Mutations of a minibinder against a Mut7-C RNAse domain-containing protein

The surface covered by the binder runs from the end of a target helix through a short loop into a strand, and takes in the neighbouring amino terminus and the end of another helix. The target is a Mut7-C RNAse domain-containing protein from Candidatus Methanosuratincola, and the binder has 64 residues.

Target sequence: MRFVADAMLGKLARWLRIIGYDTEYLPSAGDDELISAAEGGGRLLLTRDSELFRRAVRRGVPAILIKSTTIVGELSEIARTLGLKPSGETRCPLCNALLVEGGEGQGVPARGEIWECPRCRKFYWHGTHWLKINETLEASGLR

Starting binder: MSEEEFEIFIKSLVRFIKSSDEESKKQWAKIYINALLAQSSRDDVLEKLKKFSPEVYEFVLKYL

Structure prediction before any mutation:
């Protein structure tokens, strides 16, 4: 499953990337541009905007109208609708590129698994932030 | 939603179903039906599906 998220769903887009799903986030795109990106990319449109949702449907583009205002609620809506699970991969929350294992970087803890975005060159690791991520996934029915 | 718009939308569903495994077919069916139910009654949606394609109608019923 591949996604495109409207401007209001930037946090949701980052979370979908974290659990391994290719998610386009185009905060400067207009409605027609978002619908065209969804259609051309074979992407499910995620939106909080009911007018954008109706326009997408009328053009034959699949969409979900996200009603919750919390990240746990948004993730729960998607998990329930799609039966979505973490894919076993992780994507960069900033740029959507697949993360790669390993590497040494300054300021990176020596212990635990280390991941790197090959595009933006940021490092990620399993620390206290990762524990909070797992708590959020569990609360959303994704763990 | 016009009958023409409904047909365009359901033809999109058929395309995804044809290229998908059984779990993905279920996901696409739920997405498309939930989108239609956001704009029309259940009875109206089911009637239009049955008229358009009895085969798609029978498939969708499994996931309602």
């Amino acid at each position: 499953m591949r996604f495109v998220a409207d401007a209001m769903l930037g946090k949701l887009a980052r979370w979908l990337r974290i659990i391994g799903y290719d998610t386009e986030y185009l905060p400067s795109a207009g409605d027609d541009e978002l619908i065209s990106a969804a259609e051309g990319g074979g992407r499910l449109l995620l939106t909080r905007d009911s007018e954008l949702f109706r326009r997408a449907v009328r053009r034959g583009v699949p969409a979900i109208l996200i009603k919750s205002t919390t990240i746990v609620g948004e993730l729960s809506e998607i998990a329930r609708t799609l039966g979505l699970k973490p894919s076993g991969e992780t994507r960069c929350p900033l740029c959507n590129a697949l993360l790669v294992e390993g590497g040494e970087g300054q300021g990176v803890p020596a212990r635990g698994e280390i991941w790197e975005c090959p595009r933006c060159r940021k490092f990620y690791w399993h620390g206290t932030h990762w524990l909070k991520i797992n708590e959020t996934l569990e609360a959303s029915g994704l763990r | 939603m016009s009958e023409e718009e409904f047909e365009i939308f359901i033809k999109s569903l058929v395309r995804f179903i044809k290229s998908s495994d059984e779990e993905s077919k279920k996901q696409w069916a739920k997405i498309y039906i939930n989108a239609l139910l956001a704009q029309s009654s259940r009875d109206d949606v089911l009637e239009k599906l049955k008229k358009f394609s009895p085969e798609v109608y029978e498939f969708v019923l499994k996931y309602l």

The binder's first helix lies along target Val57, Arg58, Gly60 and Pro62, while its second meets target Met1, Leu44, Phe53, Pro62 and Leu82. All structures and binding outcomes here are predictions, with no measured affinity behind them. Each mutant is built on, and compared with, the best design so far, called the template.

1. The double mutant I8R, A38E scores far above the starting design. Binder Ile8 only grazes target Arg59 and Gly60, whereas Arg8 rests against both and hydrogen bonds to the backbone of target Arg58. Binder Glu38 keeps the contact that alanine makes with target Phe53 and adds a salt bridge to target Lys67. Either polar interaction could contribute, and this mutant cannot separate them. Both mutations enter the template.

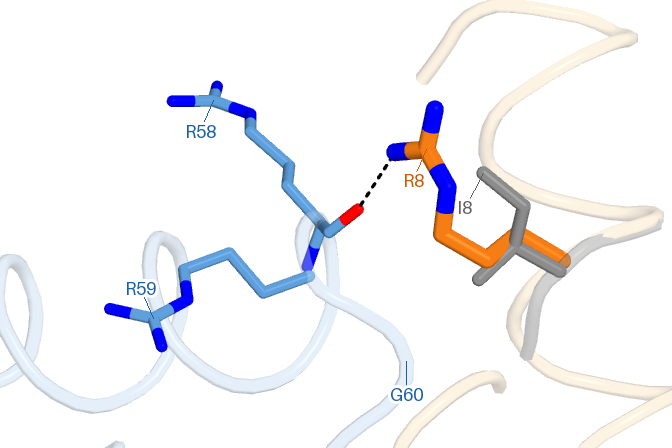
The I8R mutation beside target Arg58, Arg59 and Gly60, with the old side chain in gray, the new one in orange and target residues in blue. Only one of the repeated predictions is pictured each time, with dashes for its possible hydrogen bonds; only those that persist from model to model count as bonds in the text.

2. Y32F, in the second helix, is predicted to improve binding. Both rings lie against target Pro62, and the only contact change is that binder Arg8 leaves target Gly60, which does not explain the gain. Possibly the tyrosine hydroxyl is costly to bury beside a nonpolar proline. Phe32 is carried forward.

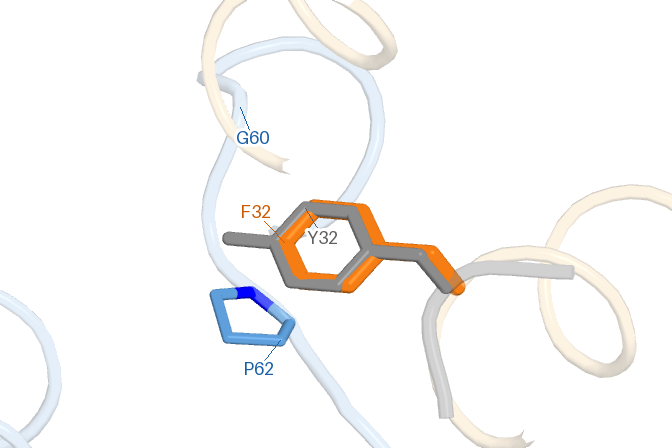
Y32F with target Gly60 and Pro62.

3. With L13F, the binder is far less likely to bind, by the model. Neither side chain at this first-helix position makes a lasting contact with the target, so the interface offers no explanation. The larger ring may disturb the binder's own packing. Leu13 stays.

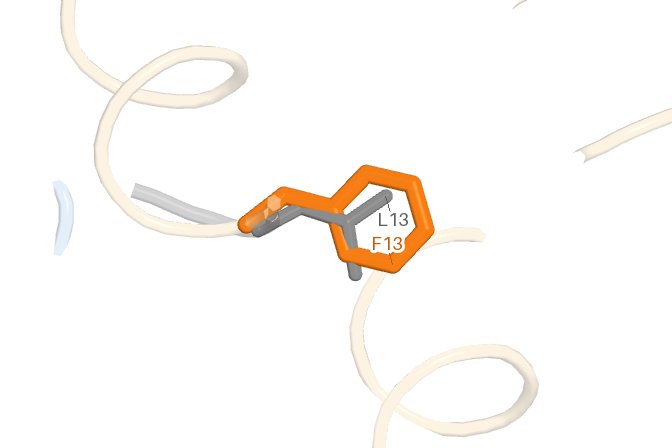
L13F, with no target residue near enough to be drawn.

4. K30R scores about level with the template. Lysine and arginine at this second-helix position both just brush target Arg80 and Thr81. Exchanging one long, positive side chain for another at the rim appears to matter little, and Lys30 is retained.

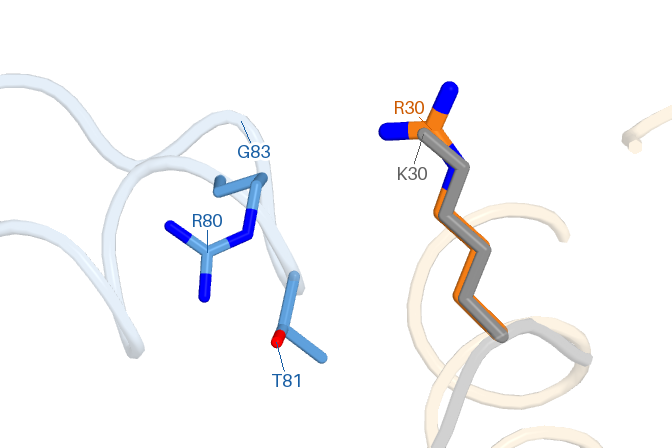
K30R near target Arg80, Thr81 and Gly83.

5. Q27I leaves predicted binding essentially unchanged. Binder Gln27, in the second helix, touches target Met1 and Leu82 and hydrogen bonds to the Leu82 backbone. Isoleucine keeps only the packing against Leu82, while binder Lys30 settles against target Thr81. The hydrogen bond seems dispensable, or its loss is offset. The template keeps glutamine.

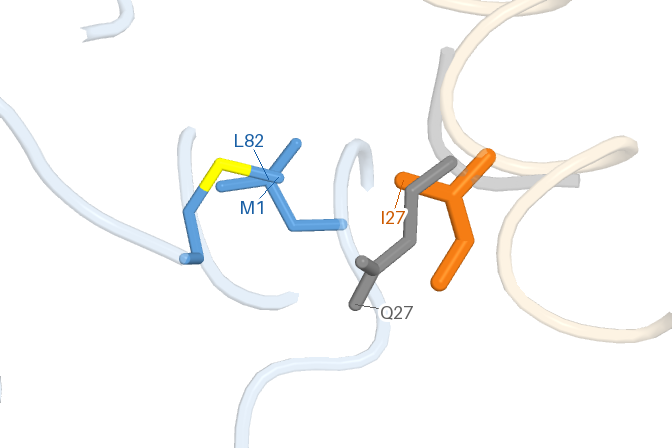
Q27I beside target Met1 and Leu82.

6. The mutation E5D is computed to be neutral. Near the start of the first helix, aspartate lies against target Arg58 as glutamate does. The shorter side chain preserves both charge and contact, which probably accounts for the tolerance. It is not adopted.

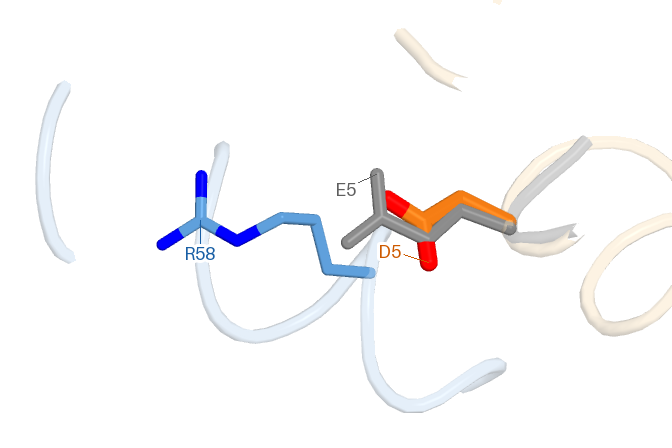
E5D next to target Arg58.

7. F9A is predicted to impair binding severely. The ring of binder Phe9 covers target Val57 and Gly60, which alanine scarcely reaches. Binder Met1 also loses target Val57, although binder Ile31 gains target Pro62. Glycine leaves the loop backbone open to a flat ring, and a methyl group presumably cannot fill that space. Phe9 remains.

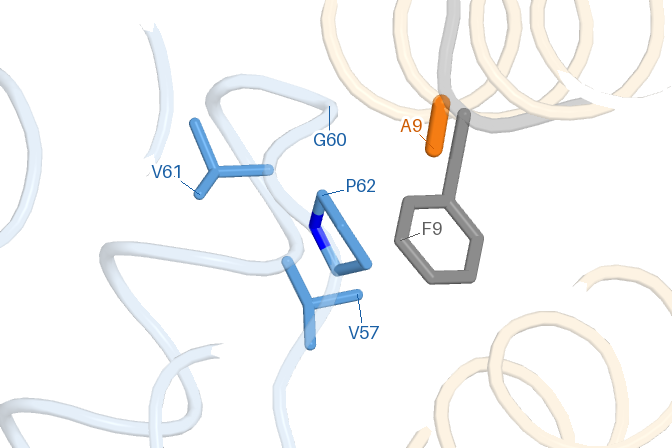
F9A with target Val57, Gly60, Val61 and Pro62.

8. The F32A mutant scores far below the template. Binder Phe32 sits against target Pro62, whereas alanine has no persistent target contact. Aromatic rings pair well with proline, and removing this one probably leaves a gap in the interface. The template is unchanged.

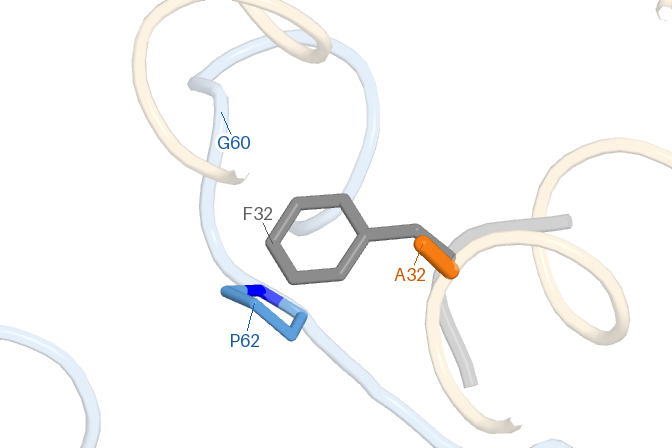
F32A with target Gly60 and Pro62.

9. Together, F32Y and E38L are computed to be strongly unfavorable. Binder Tyr32 still meets target Pro62. Binder Leu38 keeps target Phe53 and adds Leu65, but cannot form the salt bridge to Lys67. Target Gly60 gains binder Arg8 and loses its packing with binder Ser12. Since tyrosine already scores below phenylalanine in mutant 2, the lost salt bridge is at most a partial explanation. Neither mutation is kept.

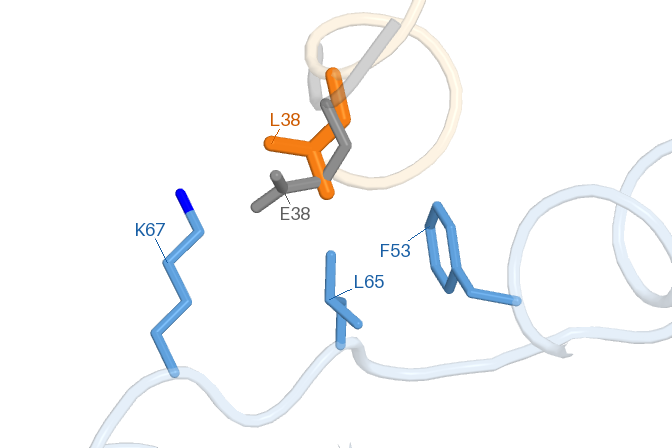
E38L among target Phe53, Leu65 and Lys67.

10. Combining F9W with S12T makes the binder much less likely to bind, by the model. Binder Trp9 extends beyond target Val57 and Gly60 to Val61 and Pro62, and hydrogen bonds to the Val57 backbone. Binder Thr12 retains serine's hydrogen bond to the Gly60 backbone but not its packing, and binder Met1 leaves target Val57. Added bulk may prevent the first helix from seating closely, though neither mutation can be singled out. Both are discarded.

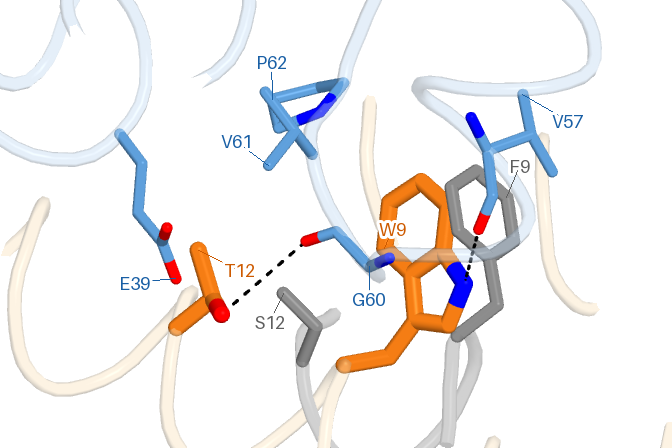
F9W and S12T with target Glu39, Val57, Gly60, Val61 and Pro62.

11. F16K makes no appreciable difference to predicted binding. Binder Phe16, in the first helix, contacts target Pro62; lysine gives this up and only skims target Gly42, while binder Arg8 regains target Gly60. This ring thus appears far less important than Phe32, which meets the same proline. The template retains Phe16.

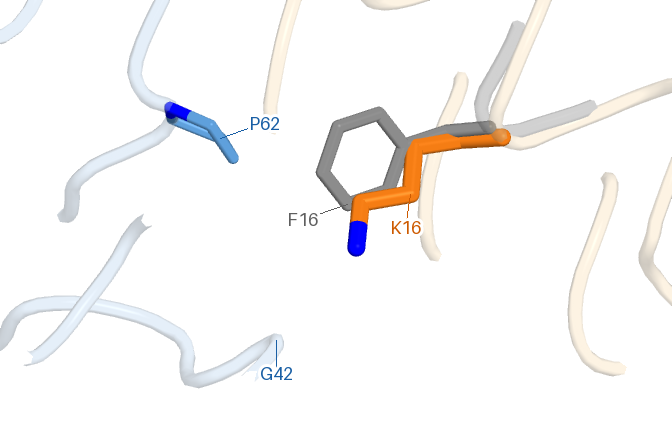
F16K near target Gly42 and Pro62.

12. Q39E scores on a par with the template. Binder Gln39, in the second helix, lies only loosely against target Phe53, Arg54 and Val57. Glutamate presses against Arg54 and forms salt bridges with Arg54 and Arg58, and binder Glu5 also pairs with Arg58. The cost of taking these charges out of water may cancel their attraction. The mutation is not carried forward.

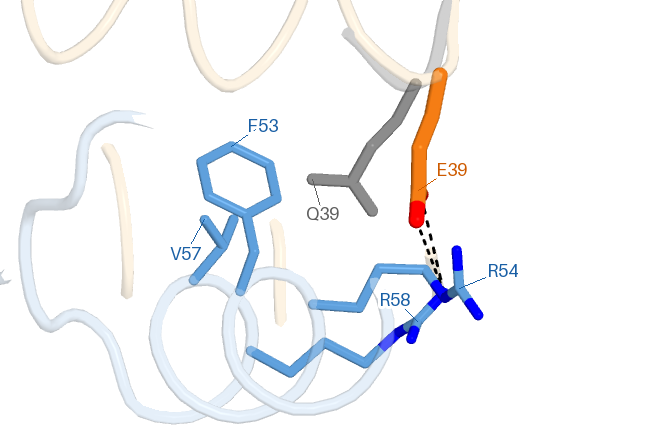
Q39E facing target Phe53, Arg54, Val57 and Arg58.

13. A large loss of binding is predicted for R8L. Leucine keeps the contact with target Arg59 but cannot hydrogen bond to the Arg58 backbone; elsewhere, binder Ile31 gains target Pro62. Arginine probably suits this spot because it can reach an exposed carbonyl at the end of the target helix. The result supports a role for I8R in mutant 1, and Arg8 stays.

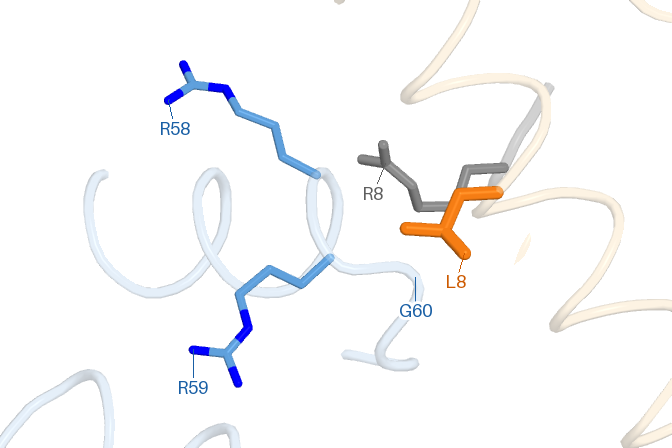
R8L beside target Arg58, Arg59 and Gly60.

14. The pair E5D, A35L scores far below the template. Binder Asp5 now hardly reaches target Arg58, while Leu35, in the second helix, adds target Val57 and Pro62 to alanine's contact with Phe53. Binder Met1, Ser12 and Glu38 lose their packing against target Val57, Gly60 and Phe53, respectively. Binder Arg15, Phe16 and Ser24 form new contacts with target Glu39, Gly42 and Met1, in that order. Because E5D alone is neutral, the likelier cause is Leu35, whose bulk may shift the whole binder. Neither mutation is adopted.

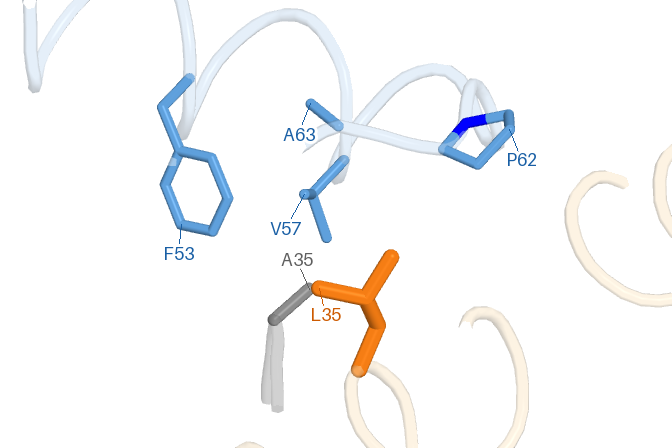
A35L among target Phe53, Val57, Pro62 and Ala63.

15. With Q27R, the binder is about as likely to bind as before, by the model. Arginine reproduces the contacts of glutamine with target Met1 and Leu82, including the backbone hydrogen bond. Since isoleucine is also tolerated, this position seems indifferent to charge and polarity. Gln27 remains.

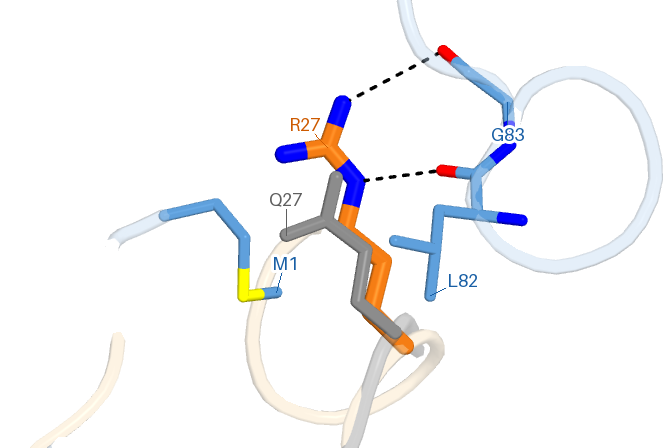
Q27R with target Met1, Leu82 and Gly83.

16. Q39L is computed to be favorable. Leucine fits against target Phe53, Arg54 and Val57, which glutamine only brushes. Binder Arg8, Phe9 and Lys30 also gain contacts with target Gly60, Pro62 and Thr81, respectively. Given the neutral result for glutamate, this patch seems to reward nonpolar cover more than charge pairing. Leu39 enters the template.

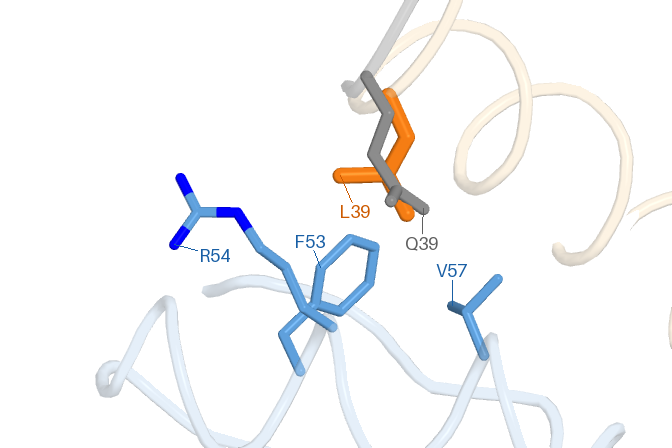
Q39L facing target Phe53, Arg54 and Val57.

The best design overall is mutant 16, which carries I8R, Y32F, A38E and Q39L. It scores far above the starting design, and its interface is predicted with confidence.

Final binder: MSEEEFERFIKSLVRFIKSSDEESKKQWAKIFINALLELSSRDDVLEKLKKFSPEVYEFVLKYL

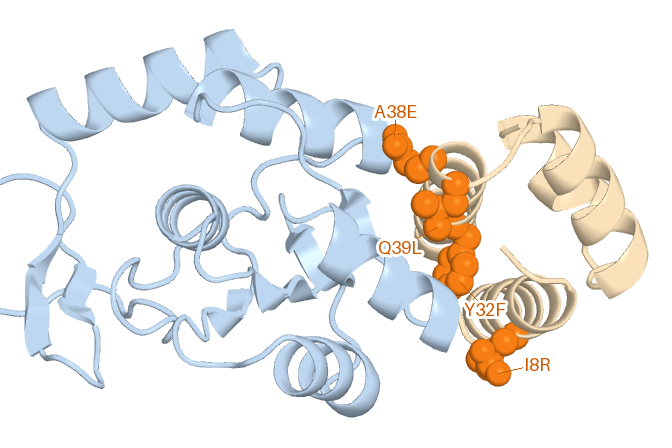
The final complex, with the target in pale blue, the binder in pale orange and the side chains that differ from the start as orange spheres.

The predictions favor a binder that covers the target from Phe53 to Pro62 with closely fitted nonpolar side chains: phenylalanine at binder position 9 over Val57 and Gly60, phenylalanine at 32 against Pro62, and leucine at 39 against Phe53, Arg54 and Val57. Binder Trp28 and Ile31, never varied, extend this cover across target Met1, Leu44 and Leu82. Among polar groups, the predictions favor arginine at binder position 8, reaching the backbone of target Arg58. Glutamate at 38, paired with target Lys67, and the small Ser12 and Ala35 also appear worth keeping, although they are varied only alongside other mutations. Binder positions 5, 16, 27 and 30 tolerate the substitutions tried.

The model disfavors alanine at binder position 9 or 32, tyrosine at 32, leucine at 8 and phenylalanine at 13. It also disfavors the mutants that add bulk at 9 and 12 together, or at 35, even though the enlarged side chains at 9 and 35 reach more of the target. On this surface, predicted binding appears to depend more on fit than on simply adding contacts.